Substitutions in a minibinder against a Legionellales ankyrin repeat protein

The target is an ankyrin repeat domain-containing protein from Legionellales, with the sequence: MTLFPKAQRLEILLGQNFSSKTIFHAIAKYPENINNILSLLPEEHWLESFSTQDDAGNTVFHYAAQYPDSFGRILALLSNEQCLEMLKITNNSSSSVLSRVTDDDKNIEMISKRLPLFKIPPKASDRPPLQ

The starting minibinder has the sequence: ERNFFEDLLDFFEENKGKKLTYKEVKEEIADIARKYYGDLDDDTKELVEDIADNFRGAKGLTIEN

Co-folded model of the target and the binder:
């Protein structure tokens, strides 16, 4: 094939399946794999990838919020303004990313320091299951 | 140095437009995973299935049962 298949590779990386999920939704719980796949995606596409909503309205962050290592790793890549935008996105059940964050002290501390206007809910066990 | 996703993307690029079975896709993803991660523990098997399931409905790819 070509030596520089960037357009075709981008199509695969950014493409949505029949449930509107990207590969990032599929690997949201695997922190090392998130880093490895991001090394193949130009940074200018990272925010787009993280903000893509599937048929349930979920971003990669809605799924990653239950996996503290993945969640923390993705958030650390974003500016404070970008984190604020991502944490506020709601799905079709009106659940925000912020409402899905688990009680992991590192991630709670990071969010509290970066986004002092928002408090992390302590009741992760009360969240509805994701689809 | 190449990682798992470079070989994974090569597989999907080379097979774009072809009809593949879900079993064939899972086995190829598993073979690539063995190359980079060795024997498949439960977490890696789950990763392989999560990726295969995602691409079953991907636009531009045809994966049959």
């Amino acid at each position: 094939m070509t030596l520089f298949p960037k357009a075709q590779r981008l199509e695969i990386l950014l493409g949505q399946n029949f449930s509107s999920k990207t590969i990032f939704h599929a690997i949201a719980k695997y922190p090392e794999n998130i880093n490895n796949i991001l090394s193949l995606l130009p940074e200018e596409h990272w925010l787009e990838s993280f903000s893509t909503q599937d048929d349930a309205g979920n971003t990669v962050f809605h799924y990653a919020a239950q996996y503290p290592d993945s969640f923390g790793r993705i958030l650390a890549l974003l500016s404070n303004e970008q984190c604020l935008e991502m944490l506020k996105i709601t799905n079709n059940s009106s659940s925000s990313v912020l409402s899905r964050v688990t009680d992991d002290d590192k991630n709670i501390e990071m969010i509290s320091k970066r986004l002092p206007l928002f408090k992390i809910p302590p009741k992760a066990s009360d969240r509805p299951p994701l689809q | 140095e190449r990682n798992f996703f470079e070989d994974l993307l090569d597989f999907f690029e080379e097979n774009k437009g072809k009809k593949l079975t879900y079993k064939e896709v899972k086995e190829e993803i598993a073979d690539i995973a063995r190359k980079y991660y060795g024997d498949l523990d439960d977490d890696t098997k789950e990763l392989v299935e999560d990726i295969a399931d995602n691409f079953r409905g991907a636009k531009g790819l045809t994966i049959e049962n």

All structures here are computer models of target and binder, and the binding outcomes are predicted from them rather than measured.

What do L8M and G57N do to the starting design, our first reference? The variant is predicted to bind more weakly. Binder L8, in helix 1, only grazes target I23, and methionine makes no lasting contact. In helix 3, N57 rests against target N17 and F18 and forms a backbone hydrogen bond with F18, but binder I51 loses target I27. The added loop contacts may not repay that hydrophobic loss. Neither substitution is kept.

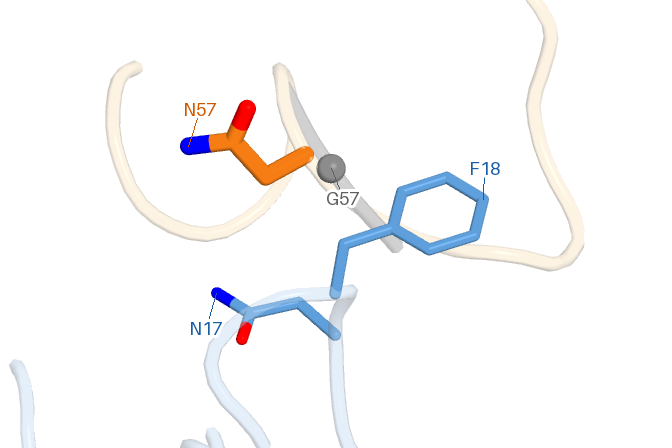
G57N beside target N17 and F18; close-ups show the old side chain in gray, the new one in orange and target residues in blue. Each close-up shows one of several predicted models, with close polar atoms joined by dashes; the discussion ignores those that don't recur across predictions.

How does the reference respond to F5N, R56M and G57S? It is predicted to bind much more weakly, and the variant cannot be placed reliably on the target. Binder R56 and G57 are marginal to the interface, whereas F5, in helix 1, lies against target I23, N33, N36 and I37. A small polar asparagine covers isoleucines poorly, making F5N the likeliest cause, though it is not tested alone.

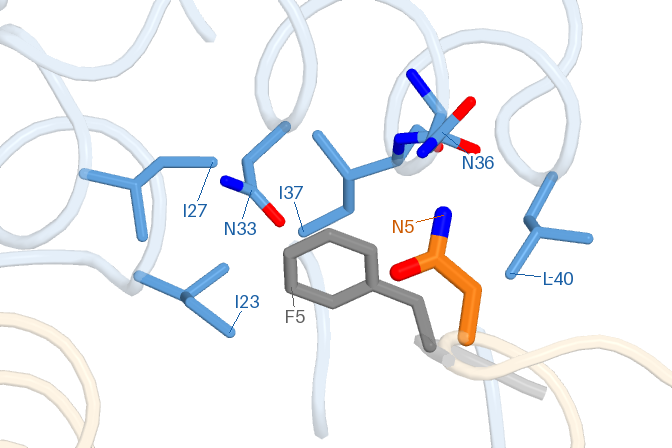
F5N, with the variant laid onto the earlier design's pose, near target I23, N33, N36 and I37.

What follows from L8R, N54Y and K59M? This combination underperforms badly in silico, with no dependable binding arrangement. Binder N54, in helix 3, had hydrogen-bonded to target N17 and touched A26, while K59 only brushed target Q16. Arginine at position 8 may bring charge into a hydrophobic spot, or tyrosine may fit poorly at 54, but the effects cannot be separated.

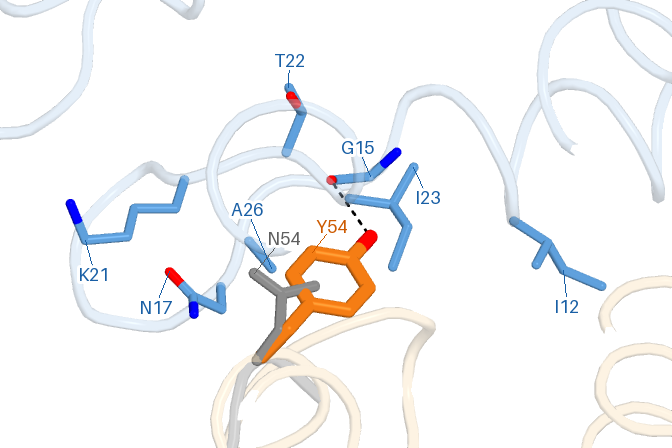
N54Y with nearby target residues including N17, I23 and A26.

How do L47W, N54I and K59Y fare together? The model predicts weaker binding, although each side chain finds new partners. Binder W47 reaches target I27, I54 spreads over target K21, T22 and I23, and Y59 meets target E11 and I12. However, the hydrogen bonds from binder positions 47 and 50 to target Y30 disappear, as does the packing of binder I51 against target I27. The bulky tryptophan may disturb this stretch of helix 3.

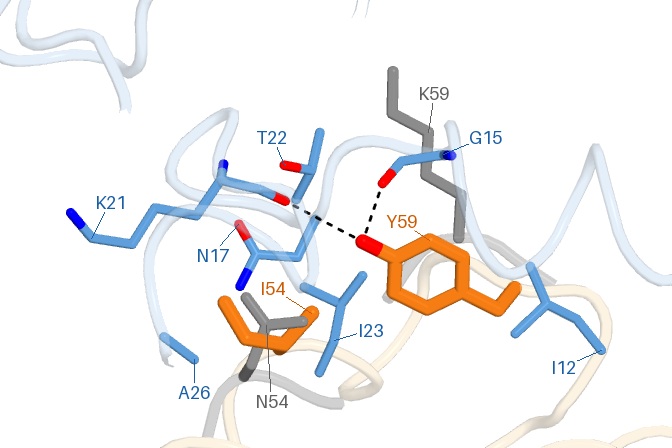
N54I and K59Y with target I12, N17, K21, T22, I23 and A26.

What happens with F5L, E13A and E46D? The design underperforms the reference in silico. Binder L5 no longer reaches target I23. Alanine at 13, in helix 1, gives up the salt bridge to target R9, and the shorter D46, in helix 3, gives up the one to target K29. Any of these losses could contribute, and the reference stays.

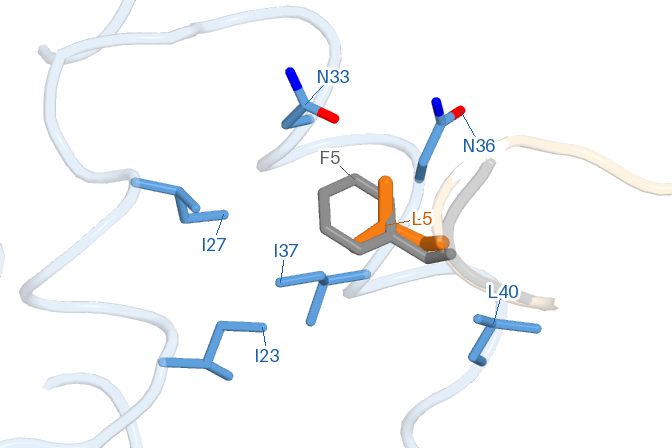
F5L among target I23, I27, N33, N36, I37 and L40.

What is the effect of E13Q with L47V? Predicted binding is far weaker, and the model finds no trustworthy complex. Glutamine keeps the shape of binder E13 but lacks the charge that pairs with target R9. Valine is shorter than L47, which lies against target Y30 and N33, and its branching near the backbone suits a helix less well. Both are plausible causes.

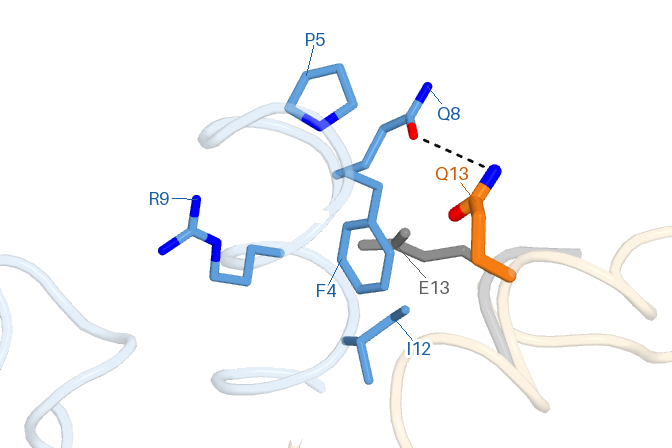
E13Q near target Q8, R9 and I12.

Where do L9D and F12Y take the design? It is predicted to bind far more weakly, with its position on the target left uncertain. Binder L9, in helix 1, normally nestles against target R9, I12 and L13. Aspartate might seem a partner for the arginine, but burying its charge beside the two hydrophobic residues is probably costly. Tyrosine also adds a polar group where binder F12 skimmed target I12.

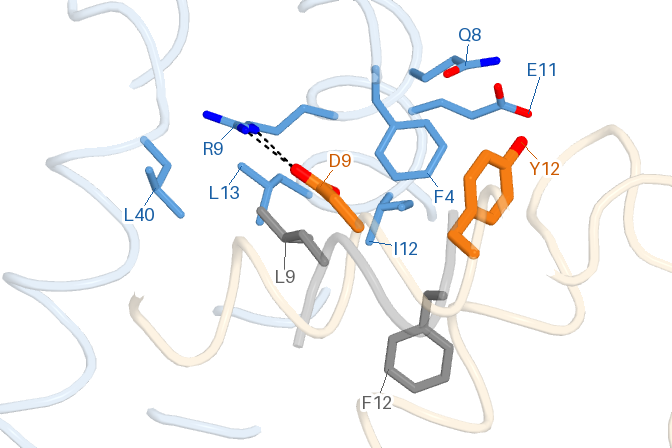
L9D and F12Y facing target R9, I12 and L13.

What comes of pairing F5M with L47I? The pair underperforms by a wide margin in silico and yields no reliable complex. Both substitutions preserve hydrophobic character but alter shape. Methionine replaces the ring lying against target I23 and I37, while isoleucine moves a branch closer to the binder backbone beside target Y30. This trial alone cannot tell which matters.

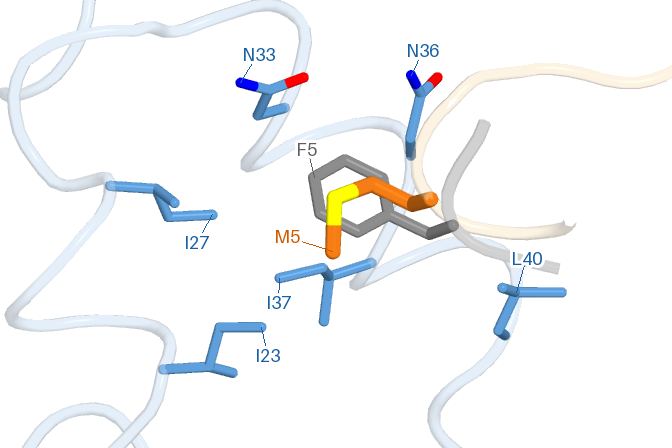
F5M with target I23, N33, N36 and I37 among the residues drawn.

And what about F5M with F12L? This variant is predicted to bind more tightly and becomes the reference. Binder M5 retains target N33, N36 and I37 but loses I23. Binder L12 settles against target I12, which phenylalanine only skimmed, while binder L9 and F55 lose that contact and L9 gains target L40. Leucine may simply fit position 12 better. Since methionine is tolerated here, L47I becomes the stronger suspect in the previous trial.

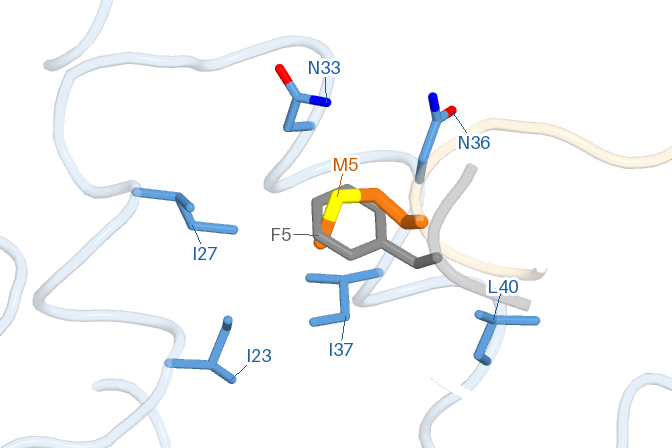
F5M beside target I23, I27, N33, N36 and I37.

How does this reference change with N54F and A58L? The result outperforms it in silico, and both substitutions are carried forward. Binder F54 keeps a backbone hydrogen bond to target N17 and lies across N17, K21, T22, I23 and A26, a broader surface than asparagine covered. L58, in the loop after helix 3, touches target N17 as alanine did, and binder R56 gains a backbone hydrogen bond to target F18. The ring's coverage is an attractive explanation, although the earlier variants with tyrosine or isoleucine here did poorly alongside other substitutions.

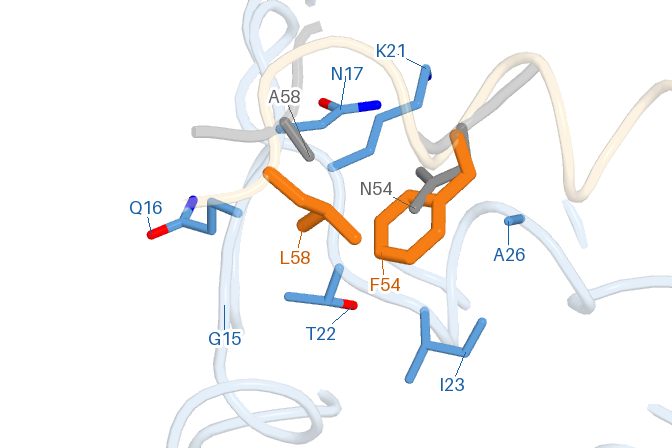
N54F and A58L with target Q16, N17, K21, T22, I23 and A26.

What do E13D and F54M bring? They lead to weaker predicted binding, so neither is retained. The shorter binder D13 hydrogen-bonds to target Q8 but has no salt bridge to R9, and binder D10 loses its bridge to that arginine too. M54 still touches target T22, I23 and A26 but no longer covers N17 and K21. Both the charge pairing and the ring's breadth may be missed.

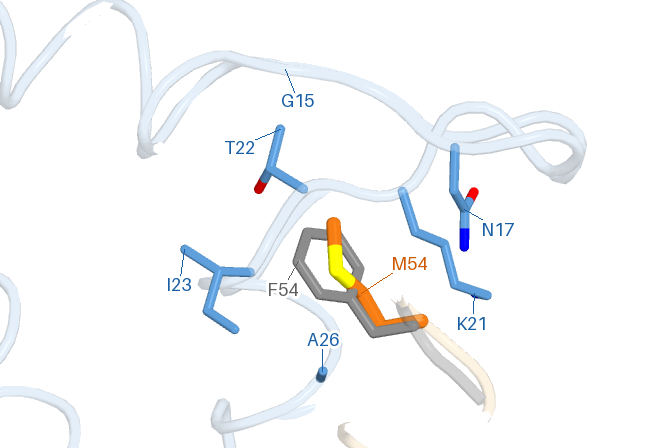
F54M near target N17, K21, T22, I23 and A26.

What happens when the binder takes F4Y and Y37L? It underperforms in silico. Binder Y37, in helix 2, had hydrogen-bonded to target N33. Leucine cannot, and the new binder Y4, in helix 1, takes over that partner. Meanwhile, binder M5 loses target I23, N33 and N36, suggesting that the rearrangement costs packing at a central position. The reference is unchanged.

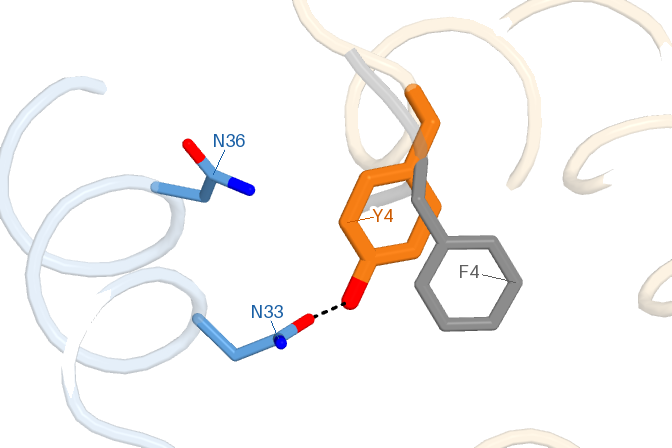
F4Y beside target N33 and N36.

How do E1S, E46D and I51L compare with the reference? Together they are predicted to bind more tightly, and the new reference includes them all. Binder position 1 has no persistent target contact either way. D46 trades the salt bridge to target K29 for a backbone hydrogen bond to Y30. L51 now sits against target I27, which isoleucine only brushed in the previous reference, and binder M5 reaches I27 too. Binder G57 also gains a backbone hydrogen bond to target F18. Closer packing around I27 is a plausible reason, though no substitution is isolated.

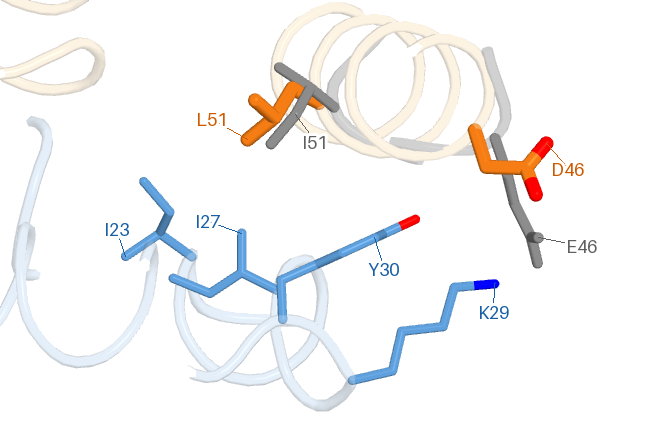
E46D and I51L with target I23, I27, K29 and Y30.

What is the outcome of D46N, L47V and F54V? The variant is predicted to bind much more weakly. Binder positions 46 and 47 both lose their hydrogen bonds to target Y30, and binder D50 no longer lies against that ring. V47 also loses target N33, and V54 falls short of target I23. Putting small branched valines into helix 3 probably thins its contact surface and may destabilize it.

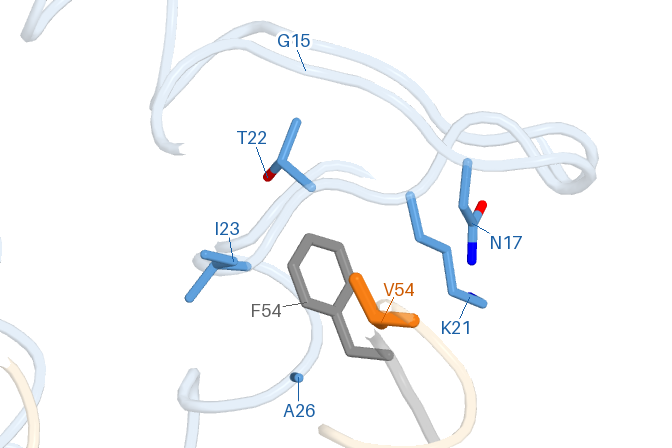
F54V with target N17, K21, T22, I23 and A26.

How does the design do with L12R, F55E and L58Y? It underperforms heavily in silico. Binder R12 hydrogen-bonds to the backbone of target I12 instead of resting against that residue, and Y58 trades target I12 for N17. E55 stays clear of the target, where phenylalanine had lightly touched I12 and I23. The salt bridge from binder D10 to target R9 goes too. Placing charges around a hydrophobic patch is the probable problem.

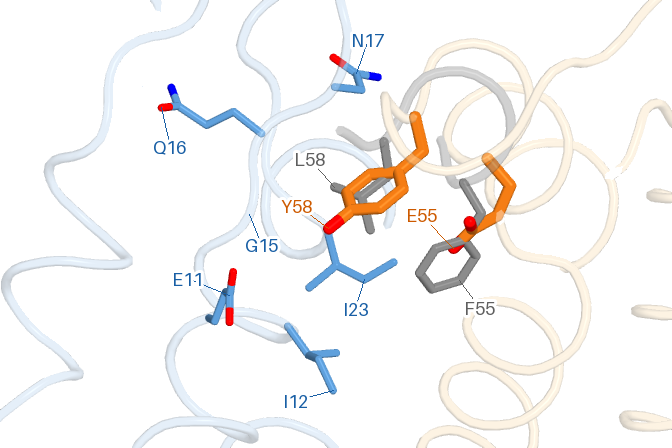
L58Y and F55E near target I12, G15, Q16, N17 and I23.

What difference do K16R and D46E make? Predicted binding is essentially unchanged, so the reference stays. Binder R16, in the loop after helix 1, preserves the salt bridge to target E11 and adds contact with Q8. E46 regains the bridge to target K29 in place of the hydrogen bond to Y30, while binder L51 loses target I27. These positions appear to accept either residue of the same charge, unless gains and losses cancel.

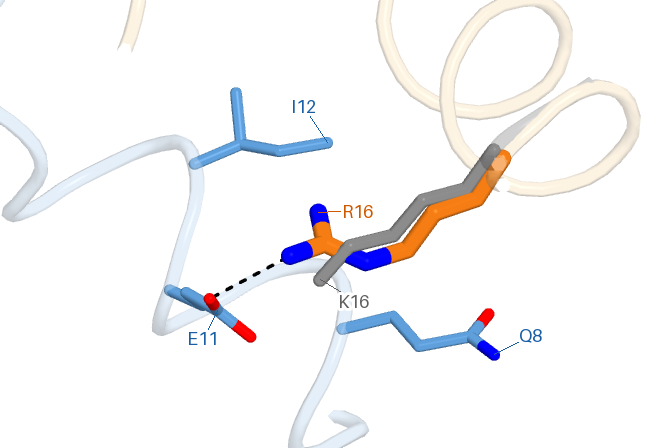
K16R beside target Q8, E11 and I12.

What results from M5F, F54N and L58F? The model predicts far weaker binding. Binder F5 keeps methionine's partners and adds target I23, while F58 trades target G15 for N17. N54 hydrogen-bonds to target N17 and T22 but no longer covers K21 and I23. Binder D50 and K59 also lose their packing against target Y30 and F18, respectively. The missing ring at 54 is a likely contributor, though the other substitutions may share the blame.

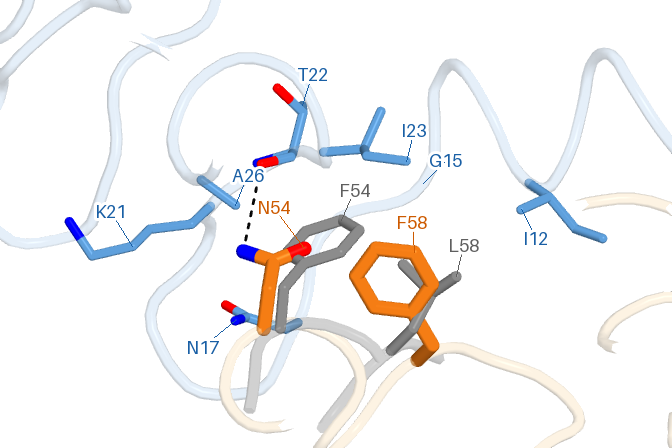
F54N and L58F with target I12, N17, K21, T22, I23 and A26.

The best design overall carries E1S, F5M, F12L, E46D, I51L, N54F and A58L. It far outperforms the starting design in silico, and its interface is modeled with confidence. Its sequence is: SRNFMEDLLDFLEENKGKKLTYKEVKEEIADIARKYYGDLDDDTKDLVEDLADFFRGLKGLTIEN

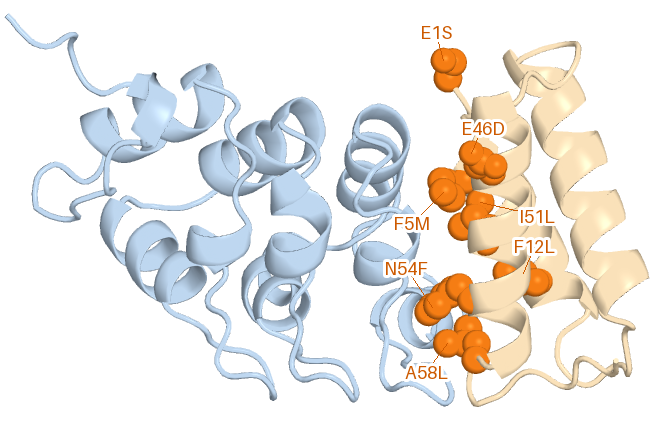
The final complex, with the target in pale blue, the binder in pale orange and side chains that differ from the start as orange spheres.

What does this target want from a binder? The predictions favor hydrophobic side chains of the right shape on helices 1 and 3. These are methionine or phenylalanine at binder position 5 against target N33, N36 and I37, leucines at 9, 12 and 58 around target I12, and leucine at 51 against target I27. They also favor leucine at 47 beside target Y30, and phenylalanine at 54 across target N17, K21, T22, I23 and A26.

Around this core, the predictions favor binder D10 and E13 paired with target R9, a positive residue at binder 16 for target E11, binder D50 hydrogen-bonded to target Y30, and backbone hydrogen bonds to the target's Q16 to F18 loop. Either acidic residue serves at binder 46. The changes to avoid, judging from combined substitutions, are polar or charged residues at binder 5, 9, 12 and 55, replacing L47 or E13, and shrinking F54. Extra contacts alone do not ensure tighter predicted binding, especially when those with target Y30 or R9 are lost.